The target is a DUF4426 domain-containing protein from Coralloluteibacterium.

Target sequence: MRTTALLLALGLLLPVAATAQQMTATGDYLLHYNALPSSQLPEEIAQRYGLIRSPQTVVLTVSVQKRGQPGAPQPVAADVEVTATDAQGRTQPLRMREVVAGNDVSYLGQARIGDGDGETLTFGIQARPRDGDPDAGQPPAPLRATYRQAFFR

Starting minibinder: MSEEELEEVPRLFREVMSLYEELLELKAVTPDDIMKFMQASQLLQAILAARESGDEEKARAFYRRFRSYALDVIRYFRRKLERARRRQ

This is the structural model for those sequences.
Amino acid sequence: MRTTALLLALGLLLPVAATAQQMTATGDYLLHYNALPSSQLPEEIAQRYGLIRSPQTVVLTVSVQKRGQPGAPQPVAADVEVTATDAQGRTQPLRMREVVAGNDVSYLGQARIGDGDGETLTFGIQARPRDGDPDAGQPPAPLRATYRQAFFR
Amino acid sequence: MSEEELEEVPRLFREVMSLYEELLELKAVTPDDIMKFMQASQLLQAILAARESGDEEKARAFYRRFRSYALDVIRYFRRKLERARRRQ
């Protein structure tokens, strides 16, 4: 099994099975996000990106696409910032790492989570696409999403 | 949603998760398997979100999709585990 194919499965999927909580459209941009317990990440990916597979951490993936006028949406690099807030209101920033696989780009971050079954995190996600016209004057507003997920063990 | 349906959702998802974790231990997970697992999780989260918002009609619609899909994934992962164990 190839590490590149596993990364594509984690975060760069077209929204073929999207729910209201996994994609946010803003203008021509599509902001995708997914999370899973780090123990459910294939070992090869965890080792490659220095992630510890454990029940106390989760991995969030974020990607940005831009709609094509004909054709499929295209991946877009972005400056991605994420915070995770637990049910007690405690907030942690995630260190987001850019991951490039062929023409695809995604952003990986890790957050701590409590030991309980069904523990939730609310992710605050901002992405600033880097495909903007440098001559356009004011930079575009960041893409934003708030995404709540419950994690089962 | 009935009490039976509410108990069925976590039961089916735990079965999907248990089978997926066995495939992980055997190093038999492919990208398609990850997508199946994540889709089941996404449908479960949609049920929970709809219920939290009080939208029972939406919750029931996602429940029907979840149940159908989770049962298919369980069947698929069981067959895959059987094949992976024969190669061990």

All structures and binding changes here are computed, and none has been checked by experiment.

## Candidate 1: position 42

With binder glutamine 42 mutated to aspartate, the design is predicted to perform worse than the starting sequence, our first incumbent. Gln42, in the binder's second helix, rests against target Gln22. Aspartate is shorter and charged, so it may serve that neutral partner poorly, though the mutant has no reliable docked structure to inspect.

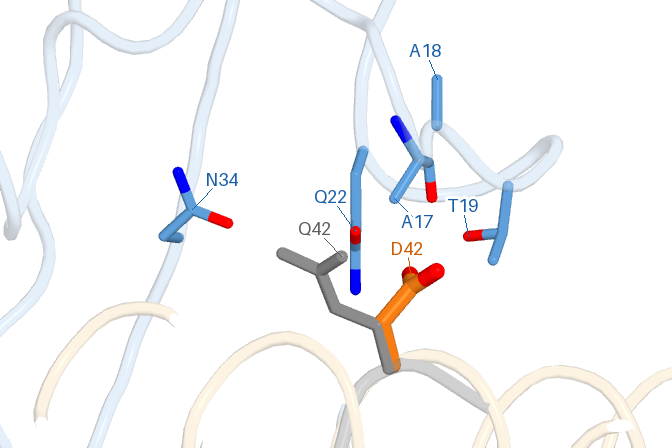
Glutamine 42 to aspartate, overlaid on the earlier pose near target Gln22 and Asn34, with the old side chain gray, the new orange and target residues blue. Only one of the repeated predictions is pictured each time, with dashes for its possible hydrogen bonds; the text follows the consensus of the predictions, so the two can differ.

## Candidate 2: positions 14 and 39

Change arginine 14 to glutamine and glutamine 39 to tyrosine, and the binder is expected to bind less strongly. Arg14, in the first helix, forms a salt bridge with target Asp117 that neutral glutamine cannot reproduce. Binder Gln39 has no consistent partner. The mutant's placement is uncertain, and either change could be responsible.

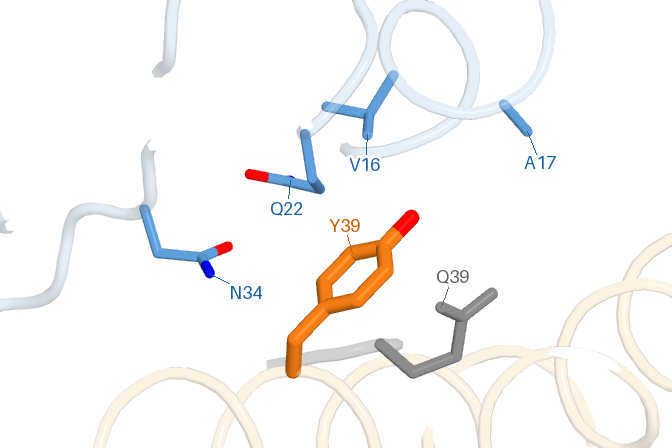
Glutamine 39 to tyrosine near target Val16, Ala17, Gln22 and Asn34.

## Candidate 3: position 49

The model says alanine 49 to valine weakens the interface. Ala49, in the second helix, only grazes target Gln21, and the valine form does not dock convincingly. So faint a contact does not explain the loss.

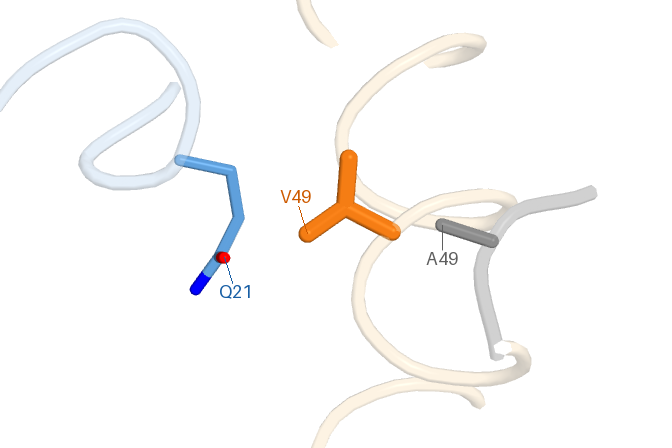
Alanine 49 to valine beside target Gln21.

## Candidate 4: positions 21 and 27

The form with glutamate 21 to leucine and lysine 27 to leucine is predicted to do worse than the incumbent. Binder Glu21 hydrogen-bonds to target Gln40, and Lys27, in the loop after the first helix, pairs with target Glu43. Leucine's side chain can do neither job, which plausibly explains why no dependable pose emerges.

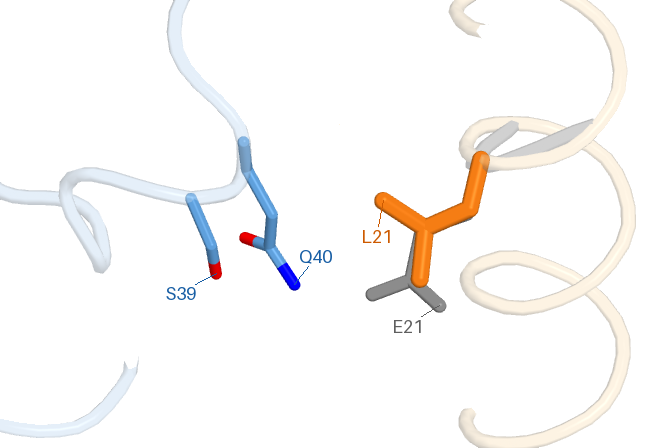
Glutamate 21 to leucine, overlaid on the earlier pose near target Ser39 and Gln40.

## Candidate 5: positions 27 and 49

Mutate lysine 27 to valine and alanine 49 to tyrosine, and computed binding is weaker. The charge facing target Glu43 is removed again, while a large ring replaces a methyl group near target Gln21. The complex is too uncertain to show which matters.

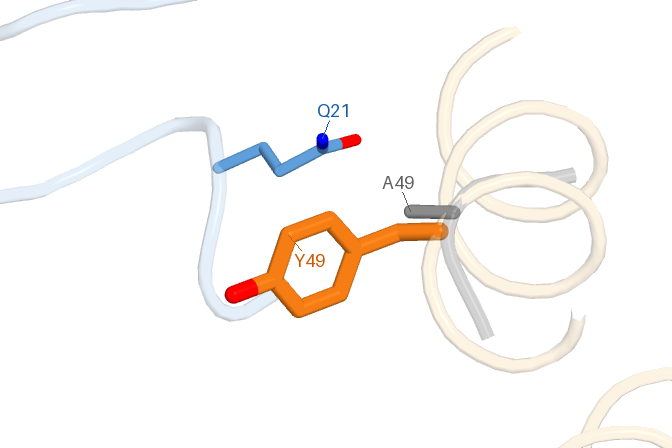
Alanine 49 to tyrosine, overlaid on the earlier pose beside target Gln21.

## Candidate 6: positions 34 and 42

According to the model, isoleucine 34 to threonine with glutamine 42 to leucine weakens the interface and leaves the pose unresolved. Binder Ile34 sits against target Ala9 and Pro42, a nonpolar patch that threonine may cover less well. Leucine, meanwhile, offers no hydrogen-bonding group to target Gln22.

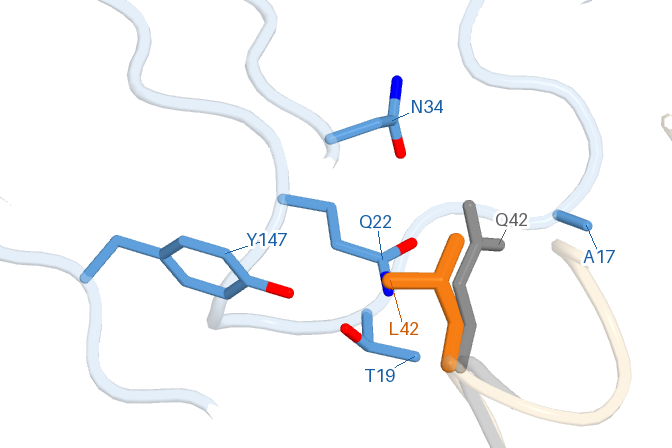
Glutamine 42 to leucine, overlaid on the earlier pose near target Thr19, Gln22 and Asn34.

## Candidate 7: positions 44 and 48

The leucine 44 to arginine, leucine 48 to methionine form falls behind the incumbent in prediction. These leucines lie a turn apart on the second helix, both against target Phe152. Adding charge and flexibility probably disturbs that hydrophobic cluster, although the mutant cannot be placed reliably.

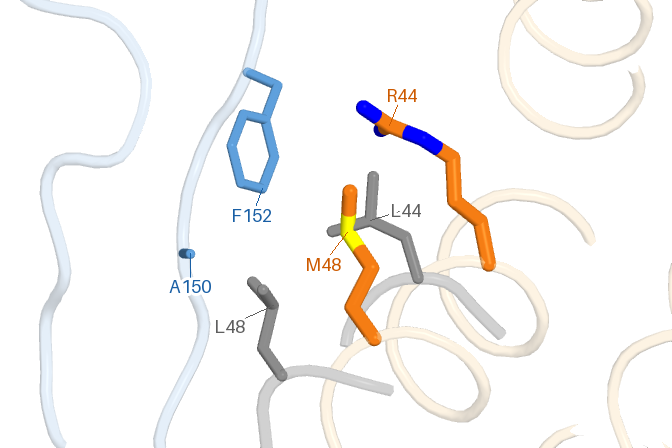
Leucine 44 to arginine and leucine 48 to methionine near target Ala150 and Phe152.

## Candidate 8: position 53

With serine 53 changed to aspartate, the binder is expected to bind more strongly. Neither side chain, late in the second helix, holds a lasting contact with the target, so the contacts leave this gain unexplained. The design with Asp53 becomes the incumbent.

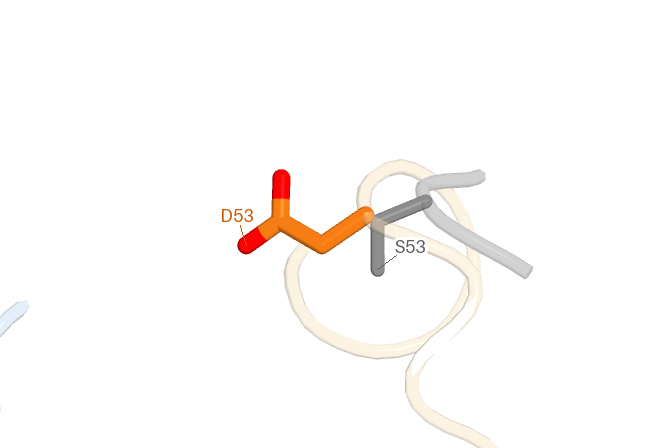
Serine 53 to aspartate, with no target residue close enough to draw.

## Candidate 9: positions 34 and 45

The model says isoleucine 34 to leucine with glutamine 45 to asparagine greatly strengthens the interface. Binder Ile34 contacts target Pro42 in the incumbent, whereas Leu34 leans on target Ala9. Binder Asn45 keeps glutamine's contact with target Gln149 and its hydrogen bond to the backbone of target Ala150, and now also nestles against that alanine. The shorter amide may fit this strand more snugly, but the credit cannot be divided. Both mutations carry forward.

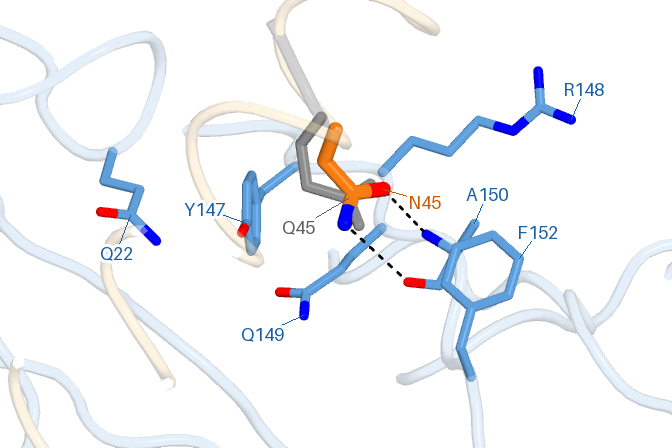
Glutamine 45 to asparagine beside target Arg148, Gln149 and Ala150.

## Candidate 10: position 49

On this background, the alanine 49 to valine form is predicted to perform on a par with the incumbent. Ala49 has no regular partner here, while Val49 brushes target Arg148, and binder Asn45 gains a hydrogen bond to that arginine's backbone. The incumbent stays. Compare candidate 3: the same mutation can fare differently in a different sequence.

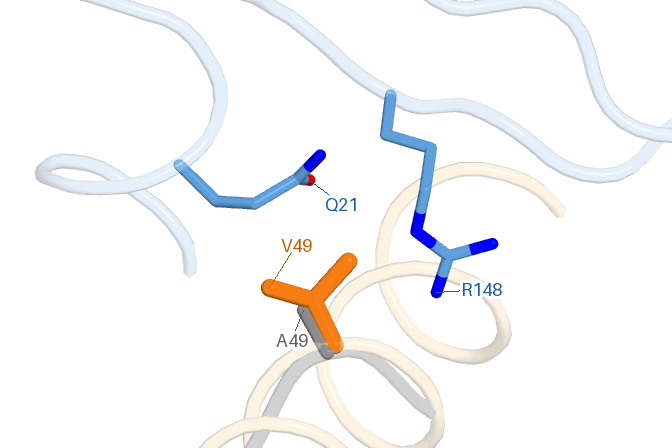
Alanine 49 to valine near target Gln21 and Arg148.

## Candidate 11: positions 44 and 58

Change leucine 44 to isoleucine and lysine 58 to alanine, and expected binding drops sharply, with no trustworthy pose. Binder Leu44 lies against target Phe152, and isoleucine branches closer to the backbone, so shape may matter as well as hydrophobicity. Lys58, in the third helix, has no stable target contact, but an indirect effect remains possible.

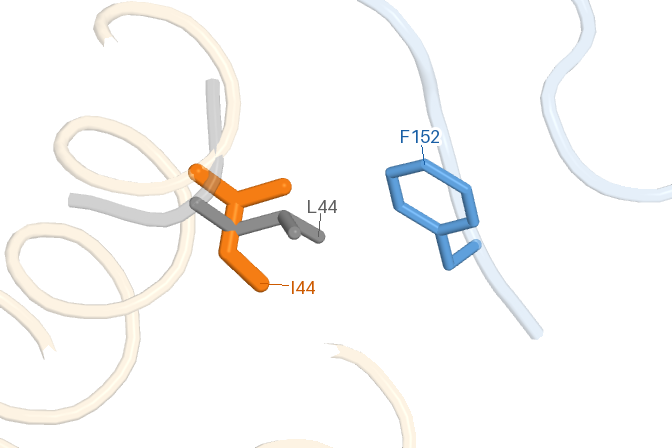
Leucine 44 to isoleucine beside target Phe152.

## Candidate 12: positions 24 and 38

In the model, leucine 24 to asparagine with methionine 38 to leucine severely weakens the interface. Binder Leu24 covers target Gln40 and Pro42, while Met38 reaches target Leu10, Asn34 and Leu36. One site turns polar and the other loses reach, so both could lose packing. The new arrangement cannot be predicted with confidence.

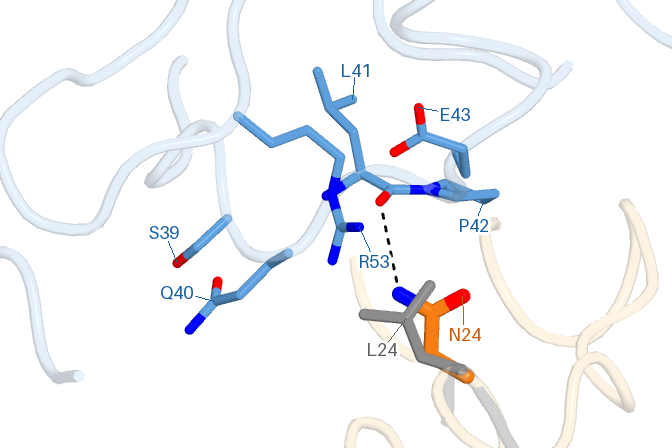
Leucine 24 to asparagine near target Gln40, Pro42 and Glu43.

## Candidate 13: positions 21 and 24

The glutamate 21 to glutamine, leucine 24 to glutamine form is predicted to do far worse than the incumbent, and its docking is doubtful. Glutamine at 21 could in principle still hydrogen-bond to target Gln40. Suspicion therefore leans toward binder position 24, where a polar amide again replaces leucine beside target Pro42, though neither mutation is tested alone.

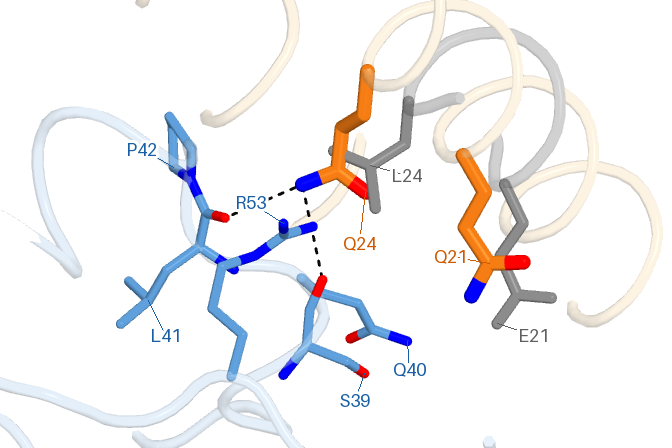
Glutamate 21 to glutamine and leucine 24 to glutamine near target Gln40 and Pro42.

## Candidate 14: positions 10 and 49

Mutate proline 10 to histidine and alanine 49 to valine, and the binder is expected to bind more strongly. Pro10, in the first helix, has no persistent target contact, but His10 joins the cluster around target Phe152. Binder Val49 skims target Gln21 and Arg148. That arginine also gains a backbone hydrogen bond from binder Asn45 and a salt bridge with binder Asp53.

Valine alone makes little difference in candidate 10, which suggests that histidine contributes, by itself or together with valine. This pair defines the new incumbent.

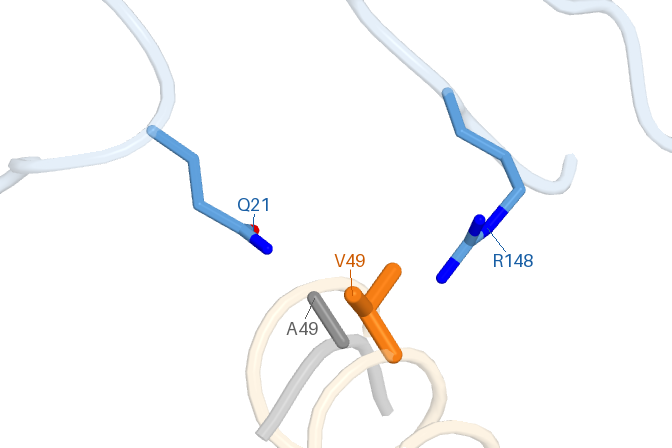
Alanine 49 to valine beside target Gln21 and Arg148.

## Candidate 15: positions 41 and 42

The model says serine 41 to asparagine with glutamine 42 to aspartate weakens the interface. Binder Gln42 hydrogen-bonds to target Gln22 and Asn34 in the incumbent, whereas Asp42 makes only glancing contacts, consistent with too short a reach. Binder Asn41 keeps serine's light contact with target Gln149 and adds another with Ala35. Binder Leu34 picks up target Pro42, but the salt bridge from binder Asp53 to target Arg148 disappears.

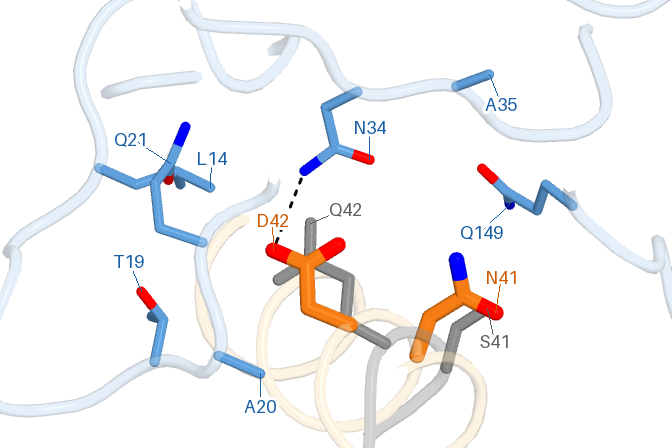
Serine 41 to asparagine and glutamine 42 to aspartate near target Asn34, Ala35 and Gln149.

## Candidate 16: positions 34 and 49

The leucine 34 to isoleucine, valine 49 to asparagine form is predicted to roughly match the incumbent. Binder Ile34 keeps target Ala9 and adds Pro42. Binder Asn49 turns a light touch on target Arg148 into close packing and hydrogen bonding, but binder Glu52 loses its salt bridge to that arginine. The changes may offset each other, and the incumbent stays.

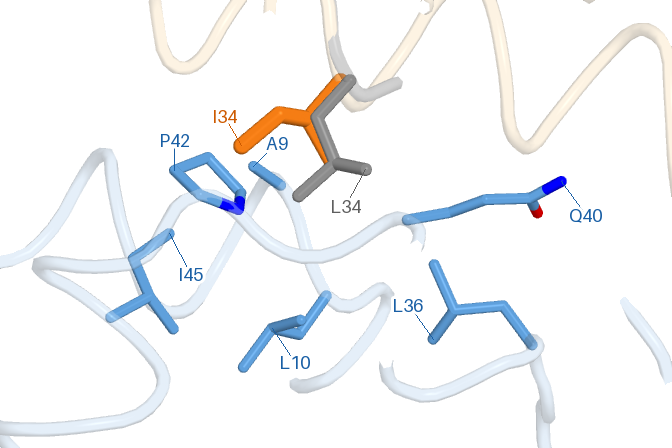
Leucine 34 to isoleucine near target Ala9, Leu10 and Pro42.

## The final design and the target's preferences

The best design overall is candidate 14, carrying His10, Leu34, Asn45, Val49 and Asp53. It has a confidently modelled interface and is predicted to bind far better than the starting sequence.

Final sequence: MSEEELEEVHRLFREVMSLYEELLELKAVTPDDLMKFMQASQLLNAILVAREDGDEEKARAFYRRFRSYALDVIRYFRRKLERARRRQ

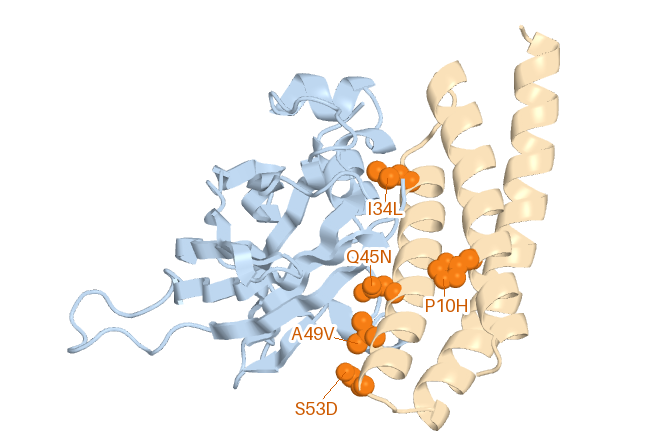
The final complex, with the target pale blue, the binder pale orange and side chains that differ from the start as orange spheres.

The predictions favor enclosing target Phe152 with rings and nonpolar side chains: binder His10, Phe13, Met17, Leu44 and Leu48. Around target Gln40 and Pro42 they favor binder Tyr20, which bonds to the Gln40 backbone, along with Leu24 and Phe37. Binder Met38 and leucine or isoleucine at 34 supply hydrophobic cover near target Ala9 and Leu10.

Polar sites appear to need the right reach and charge: binder Gln42 for target Gln22 and Asn34, binder Asn45 for the backbone of target Arg148 and Ala150, binder Lys27 for target Glu43, and binder Glu52 and Asp53 for target Arg148.

The predictions argue against aspartate at binder position 42. More tentatively, since these mutations come in pairs, they disfavor polar residues at 24, uncharged hydrophobic ones at 27, and replacing Leu44 or Met38 even with similar side chains.